Student: The target is the bacterial UPF0235 protein VITFI_CDS1612: MARITLYCQPGAKQTQLAGLHDGKPKIQLKAPPVDGEANKALIAFLAARCGVAKSAITIEMGAASRIKRVDVNGVTDAELLAALDLPTP

The starting design is a nanobody: QVQLVETGGGLVQPGGSLRLSCAASGFTFSKYYMGWARQVPGKGLEWVSYIFVKGSADYQSSVKGRFTISRDNAKSTVYLQMNSLKPEDTAVYYCARVGFILRSGYVIFLIEYWGQGTQVTVSS

Here is the predicted structure of the unmutated complex.
């Protein structure tokens, strides 16, 4: 299980990694800027990139915020970072 | 074997320009964030600039607007264009490969590899 704090930007043209915002991985989401839709898009994106079920992903904090703390079960820290294009040393 | 080799340092007058180059080998260059750090005499090592895989860059406030980092993935090379140089820019400049870890859910930048450095001296 790996945990990460992300910066999420809903209302984008496509769902994609967009670098870092204030040191947090930035994810643009093709979803309306309403919490239920953005959160669904985030979970789907992370599940696909990590190769885990959507049920393995929990938004632990910040469900109504752009800054979200997310748990991903079934991956290591290194696997999660690699899935976000952030290679380990 | 990861190798980073910095070149392009030298002596310049204040207001002058230099272009540093860093030749990289021993790894898949296009997968890594790269950066420049400098060792200022009498001070510790400080970050100057980073360039991300997708080409965006960030800069220390004291060099922003004067320095430009760039990369050429086909040549496995990162550059630092330094304009409007000041005496306080005098340092040994190091090219670095940036890695990431998670600590308490936050991304931390780590430097595992850097080169031998190239001296930049800005003096009248």

How does it sit on the target?

Tutor: Mostly through CDR3. With each chain numbered sequentially, binder Leu102 rests against target Ile4, Asp77 and Leu81, while binder Gly105 and Phe100 make backbone hydrogen bonds to target Thr5 and Pro87, respectively. CDR1 and CDR3 together cover the target's tail, Leu86 to Pro89. All structures and binding effects here are model predictions, so experiments could disagree.

Student: Binder Ser56, in CDR2, has no stable contact. Say we make S56Y: gain, loss, or no real change?

Tutor: No real change is predicted. Tyrosine reaches target Ala18, but that small surface apparently offers little. The start remains our working design.

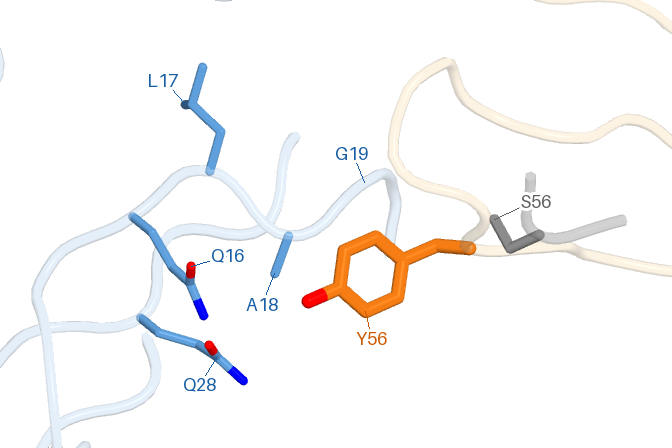
S56Y, with the old side chain gray, the new one orange, and target residues including Ala18 and Gly19 blue. Dashes in these pictures mark polar contacts in a single prediction; a bond that most other predictions lack is treated as absent in the text.

Student: Binder Lys54 grazes target Leu17. How would you classify the effect of K54T?

Tutor: Predicted binding is unchanged. Threonine makes no lasting contact, though binder Phe52 now meets target Gly19. The lysine probably contributes little.

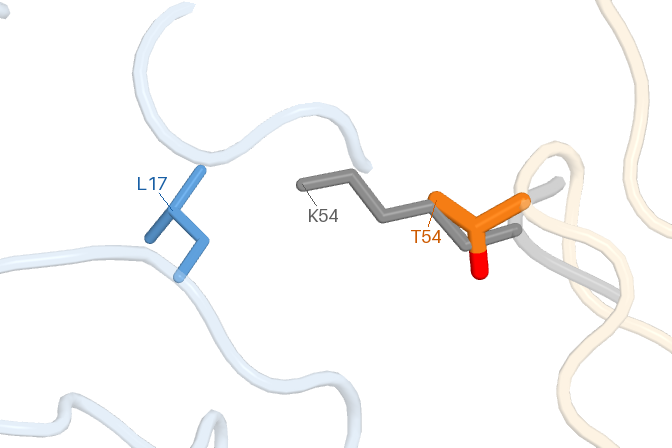
K54T beside target Leu17.

Student: In CDR3, binder Tyr106 lies against target Thr5. Is Y106I worth synthesizing for tighter binding?

Tutor: Probably not; computed binding looks unchanged. Isoleucine loses that contact, and binder Phe52 again meets target Gly19. The ring seems dispensable, and the working design stays as it is.

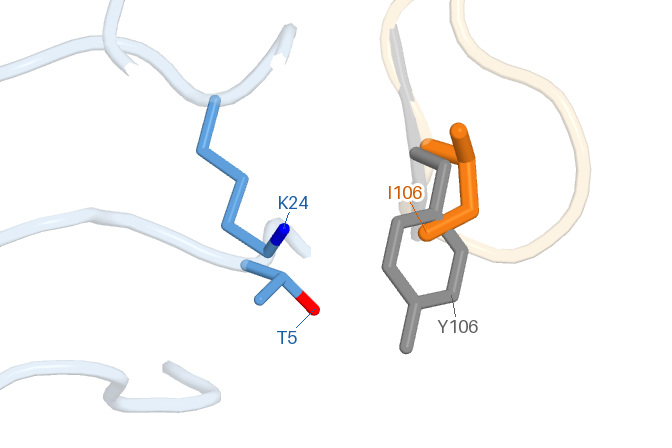
Y106I with target Thr5 and Lys24.

Student: Binder Gly99, in CDR3, only skims target Pro87, Thr88 and Pro89. How does the G99V design bind?

Tutor: It is predicted to bind more tightly. Valine packs against all three, probably filling space that glycine leaves beside the nonpolar proline rings. Binder Leu110 loses its contact with target Pro89, but G99V joins the working design.

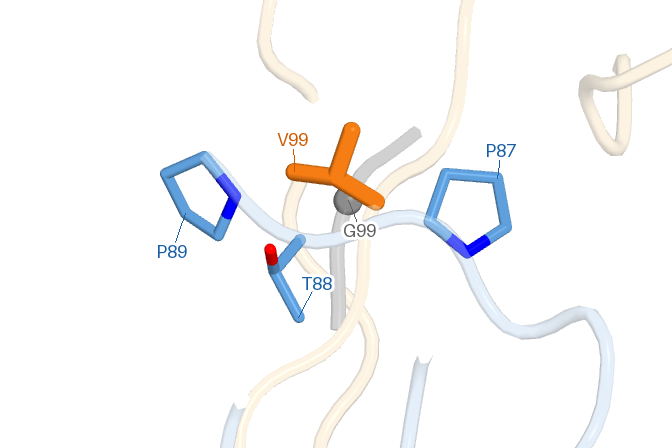
G99V with target Pro87, Thr88 and Pro89.

Student: Binder Ser56 still lacks a steady partner. Does S56Y improve affinity with Val99 present?

Tutor: No, modelled affinity is steady. Tyrosine covers target Ala18 and Gly19, and binder Tyr50 meets target Leu20. These contacts may be too shallow to matter, and serine stays.

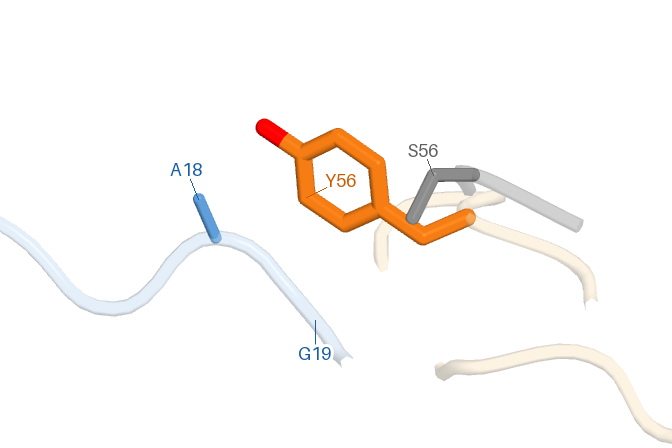
S56Y beside target Ala18 and Gly19.

Student: Does K54V, replacing the binder lysine that brushes target Leu17, push affinity up or down?

Tutor: Neither direction, the prediction suggests. Valine just grazes target Gly19. As with threonine, the position seems too peripheral to matter, so lysine remains.

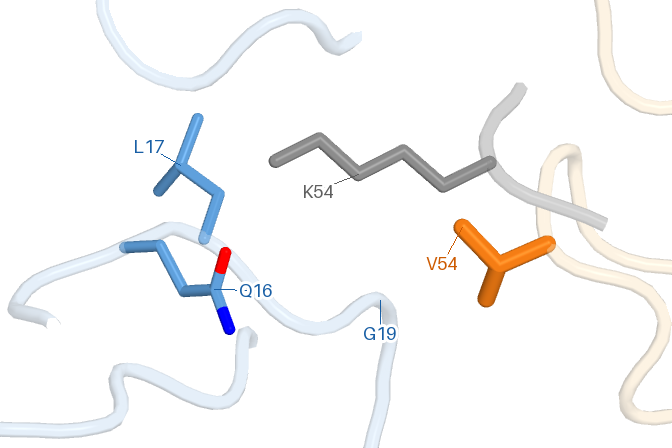
K54V with target Gln16, Leu17 and Gly19.

Student: Binder Phe100 packs against target Leu86 and Pro87, and binder Gly105 bonds to the backbone of target Thr5. Say we combine F100L and G105Y: gain, loss, or neither?

Tutor: No real change in predicted binding, so neither is kept. Leucine preserves the packing and backbone bond. Tyr105 still bonds to target Thr5, touches Arg3, Ile4 and Arg69, and hydrogen-bonds to Asp71. However, binder Tyr32 and Tyr106 lose their contacts, so gains and losses may cancel.

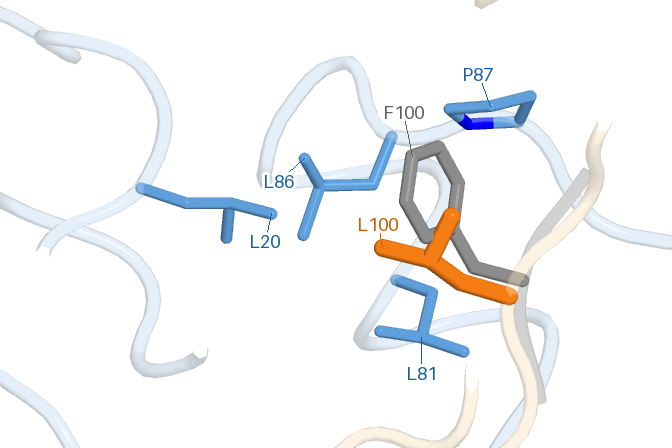
F100L with target Leu20, Leu81, Leu86 and Pro87.

Student: Binder Ile101 rests on target Pro89. Is binding increased, decreased or unchanged by I101T?

Tutor: Unchanged, as modelled. Threonine gives up the proline and only brushes target Leu81, suggesting that this packing is not essential. Isoleucine stays.

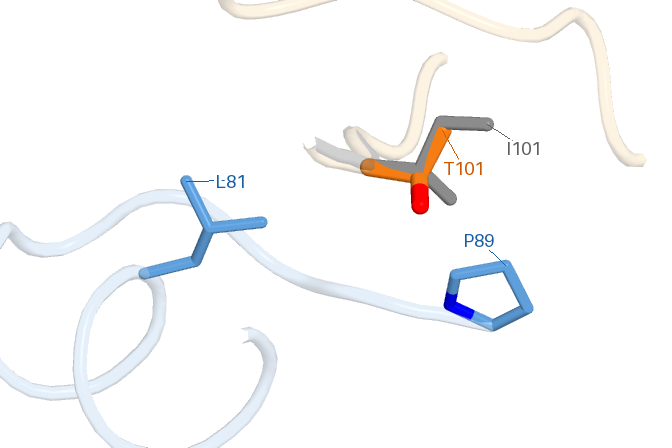
I101T with target Leu81 and Pro89.

Student: In CDR1, binder Tyr32 leans on target Pro87. Is Y32F worth making?

Tutor: Probably not; expected binding is about the same, so we keep tyrosine. Phenylalanine holds the proline contact, and binder Tyr50 meets target Leu20. The hydroxyl appears unnecessary.

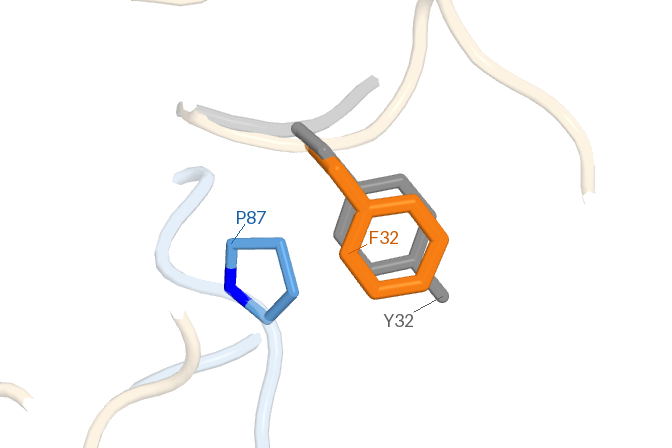
Y32F beside target Pro87.

Student: Binder Val53, in CDR2, has no lasting contact. How does V53Q compare with the working design?

Tutor: It binds more tightly in the prediction and is carried forward. Glutamine hydrogen-bonds to the backbone of target Asp85, probably helped by a reach and an amide that valine lacks. Binder Tyr50 also gains target Leu20, and binder Phe52 gains target Leu17 and Ala18, which may contribute.

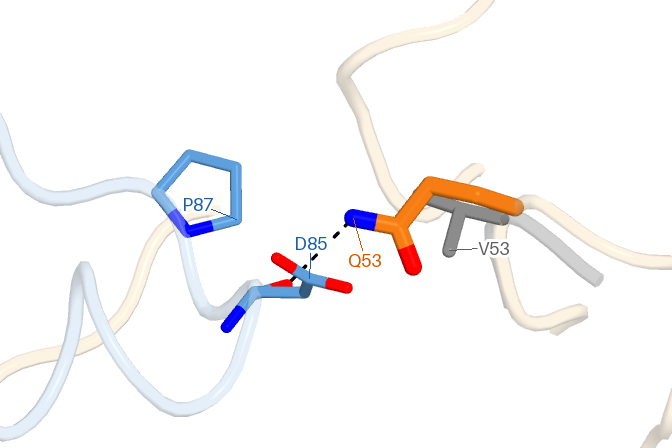
V53Q with target Asp85 and Pro87.

Student: Binder Asp58, also in CDR2, lightly touches target Asp22. Does D58Y improve affinity?

Tutor: No, predicted affinity drops, so aspartate stays. Tyrosine packs against target Leu20 and bonds to its backbone, while binder Phe52 loses target Leu17. The bulky ring may shift CDR2, but the contacts alone do not clearly explain the drop.

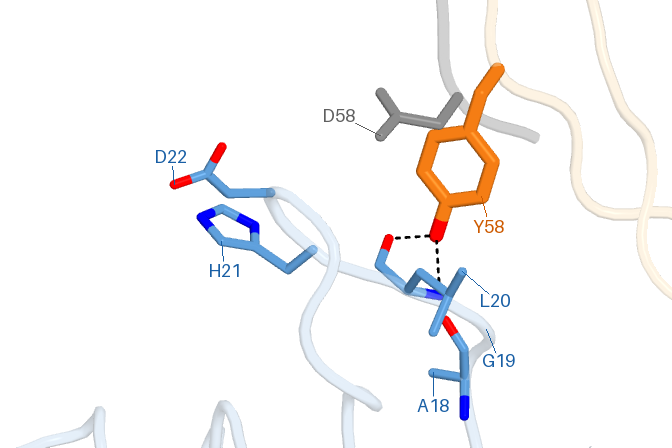
D58Y with target Leu20, His21 and Asp22.

Student: Binder Leu102 sits among target Ile4, Asp77 and Leu81. Does L102Y push affinity up or down?

Tutor: Far down, by prediction, so leucine stays. No reliable bound arrangement emerges, leaving no new contacts to describe. The space between the target's strand and helix plausibly fits leucine but not a larger, rigid ring.

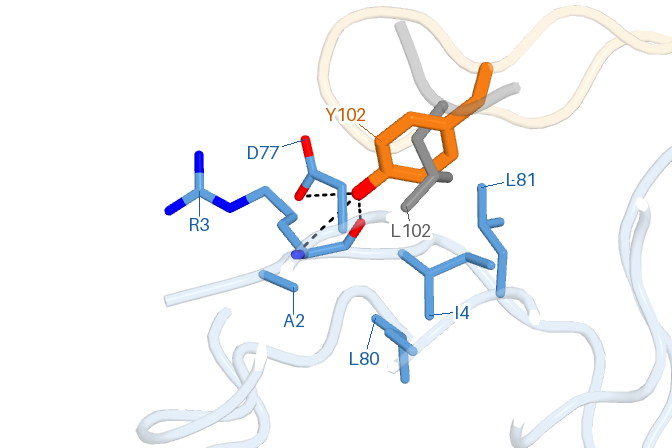
L102Y with target Ile4, Asp77, Leu80 and Leu81.

Student: Binder Phe52 lies over target Leu17, Ala18 and Gly19, while binder Phe109, in CDR3, now has no stable contact. Say we introduce F52S and F109P: gain, loss, or no real change?

Tutor: A large predicted gain, and both enter the working design. Ser52 merely grazes target Gly19, and Pro109 has no steady partner. Yet binder Asp58 now packs against target Leu20 and His21 and bonds to the backbone of Asp22. Serine may let CDR2 settle closer, and proline may stiffen CDR3, but neither mutation can be credited alone.

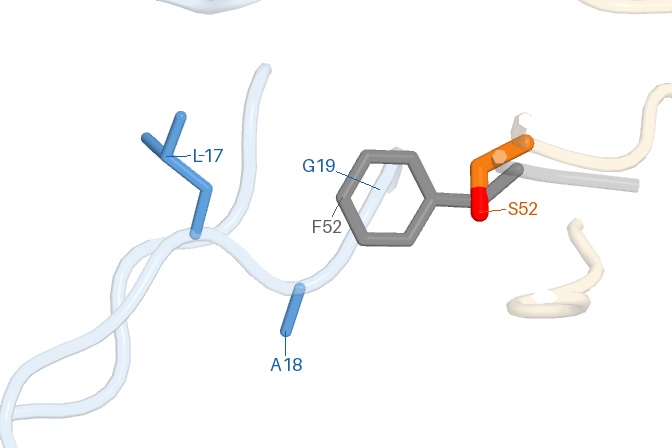
F52S with target Leu17, Ala18 and Gly19.

Student: Binder Ser56 now skims target Ala18 and Gly19. How would you classify S56Y here?

Tutor: Computed binding is unchanged, and serine stays. Tyrosine packs against both residues, but in each background, covering this patch seems to add little.

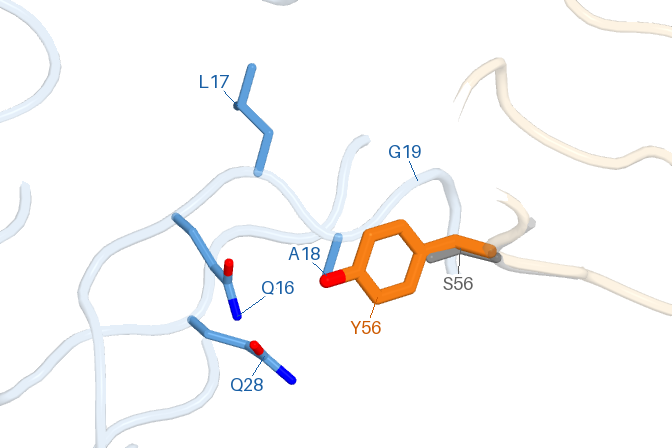
S56Y with target Gln16, Ala18, Gly19 and Gln28.

Student: Binder Phe100 now touches target Leu20, Leu86 and Pro87, and binder Leu102 still meets target Ile4, Asp77 and Leu81. Is F100L with L102W worth synthesizing?

Tutor: No, it is predicted to bind far worse, and neither is kept. The binder cannot be placed with confidence. Crowding by tryptophan would fit the L102Y result and the earlier tolerated pair containing F100L, though this design does not separate the mutations.

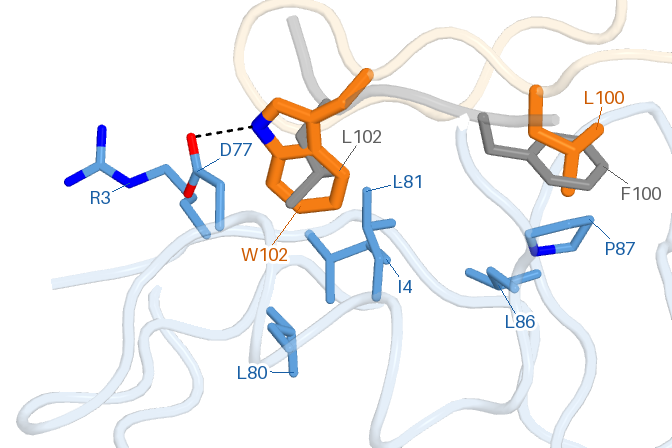
L102W and F100L with target Ile4, Asp77, Leu81, Leu86 and Pro87.

Student: In CDR1, binder Lys31 grazes target Pro87, and binder Tyr33 rests on target Leu20 and Leu86. How does a design with K31L and Y33W bind?

Tutor: More weakly than the working design, as predicted, so neither is retained. Leu31 hardly touches target Pro87. Trp33 keeps both leucine contacts, adds target Gly19 and Pro87, and bonds to the backbone of Asp85. However, binder Gly105 loses a hydrogen bond to target Thr5. The pair may nudge the binder out of position, though the cause is uncertain.

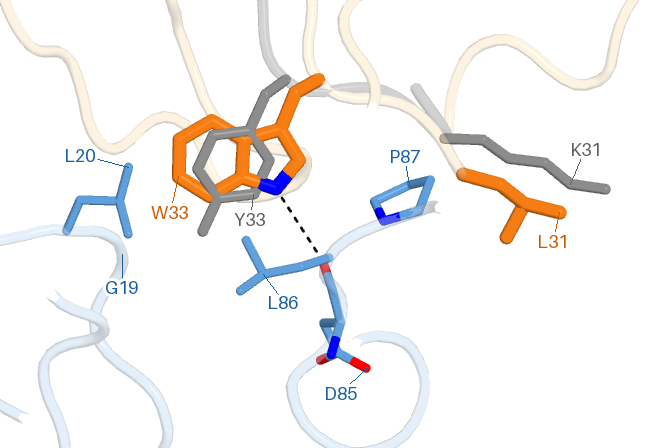
Y33W and K31L with target Gly19, Leu20, Asp85, Leu86 and Pro87.

Student: Which design ranks best overall?

Tutor: The one carrying F52S, V53Q, G99V and F109P. It is predicted to bind far better than the start, with a confidently modelled interface: QVQLVETGGGLVQPGGSLRLSCAASGFTFSKYYMGWARQVPGKGLEWVSYISQKGSADYQSSVKGRFTISRDNAKSTVYLQMNSLKPEDTAVYYCARVVFILRSGYVIPLIEYWGQGTQVTVSS

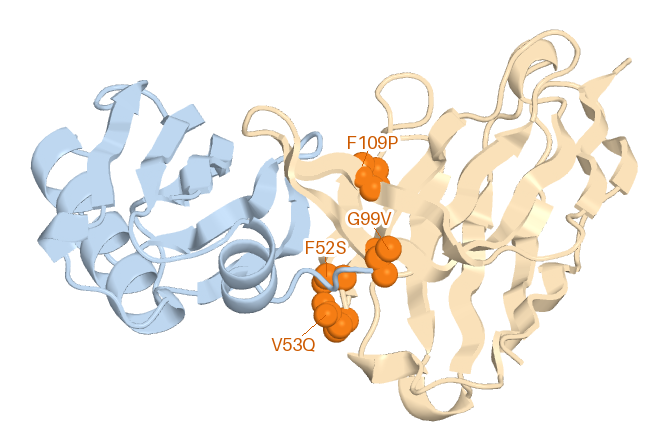
The final complex, with the target pale blue, the binder pale orange, and side chains that differ from the start as orange spheres.

Student: What does this target want from a binder?

Tutor: The predictions favor nonpolar cover for the target's tail, Leu86 to Pro89, supplied by binder Val99 and Phe100 alongside Tyr32 and Tyr33. They also favor hydrogen bonds to the target's backbone: binder Gln53 to Asp85, binder Gly105 to Thr5, and binder Asp58 to Asp22 and Gly23. Keep leucine at binder position 102, against target Ile4 and Leu81, and keep the small Ser52 together with Pro109.

In the binder, avoid large aromatics at 102, tyrosine at 58, and the pairing of K31L with Y33W. Expect little from the mutations tried at 32, 54, 56, 101 and 106. Extra contacts from bigger rings do not by themselves improve predicted binding, so choose side chains that fit the space and preserve the backbone bonds.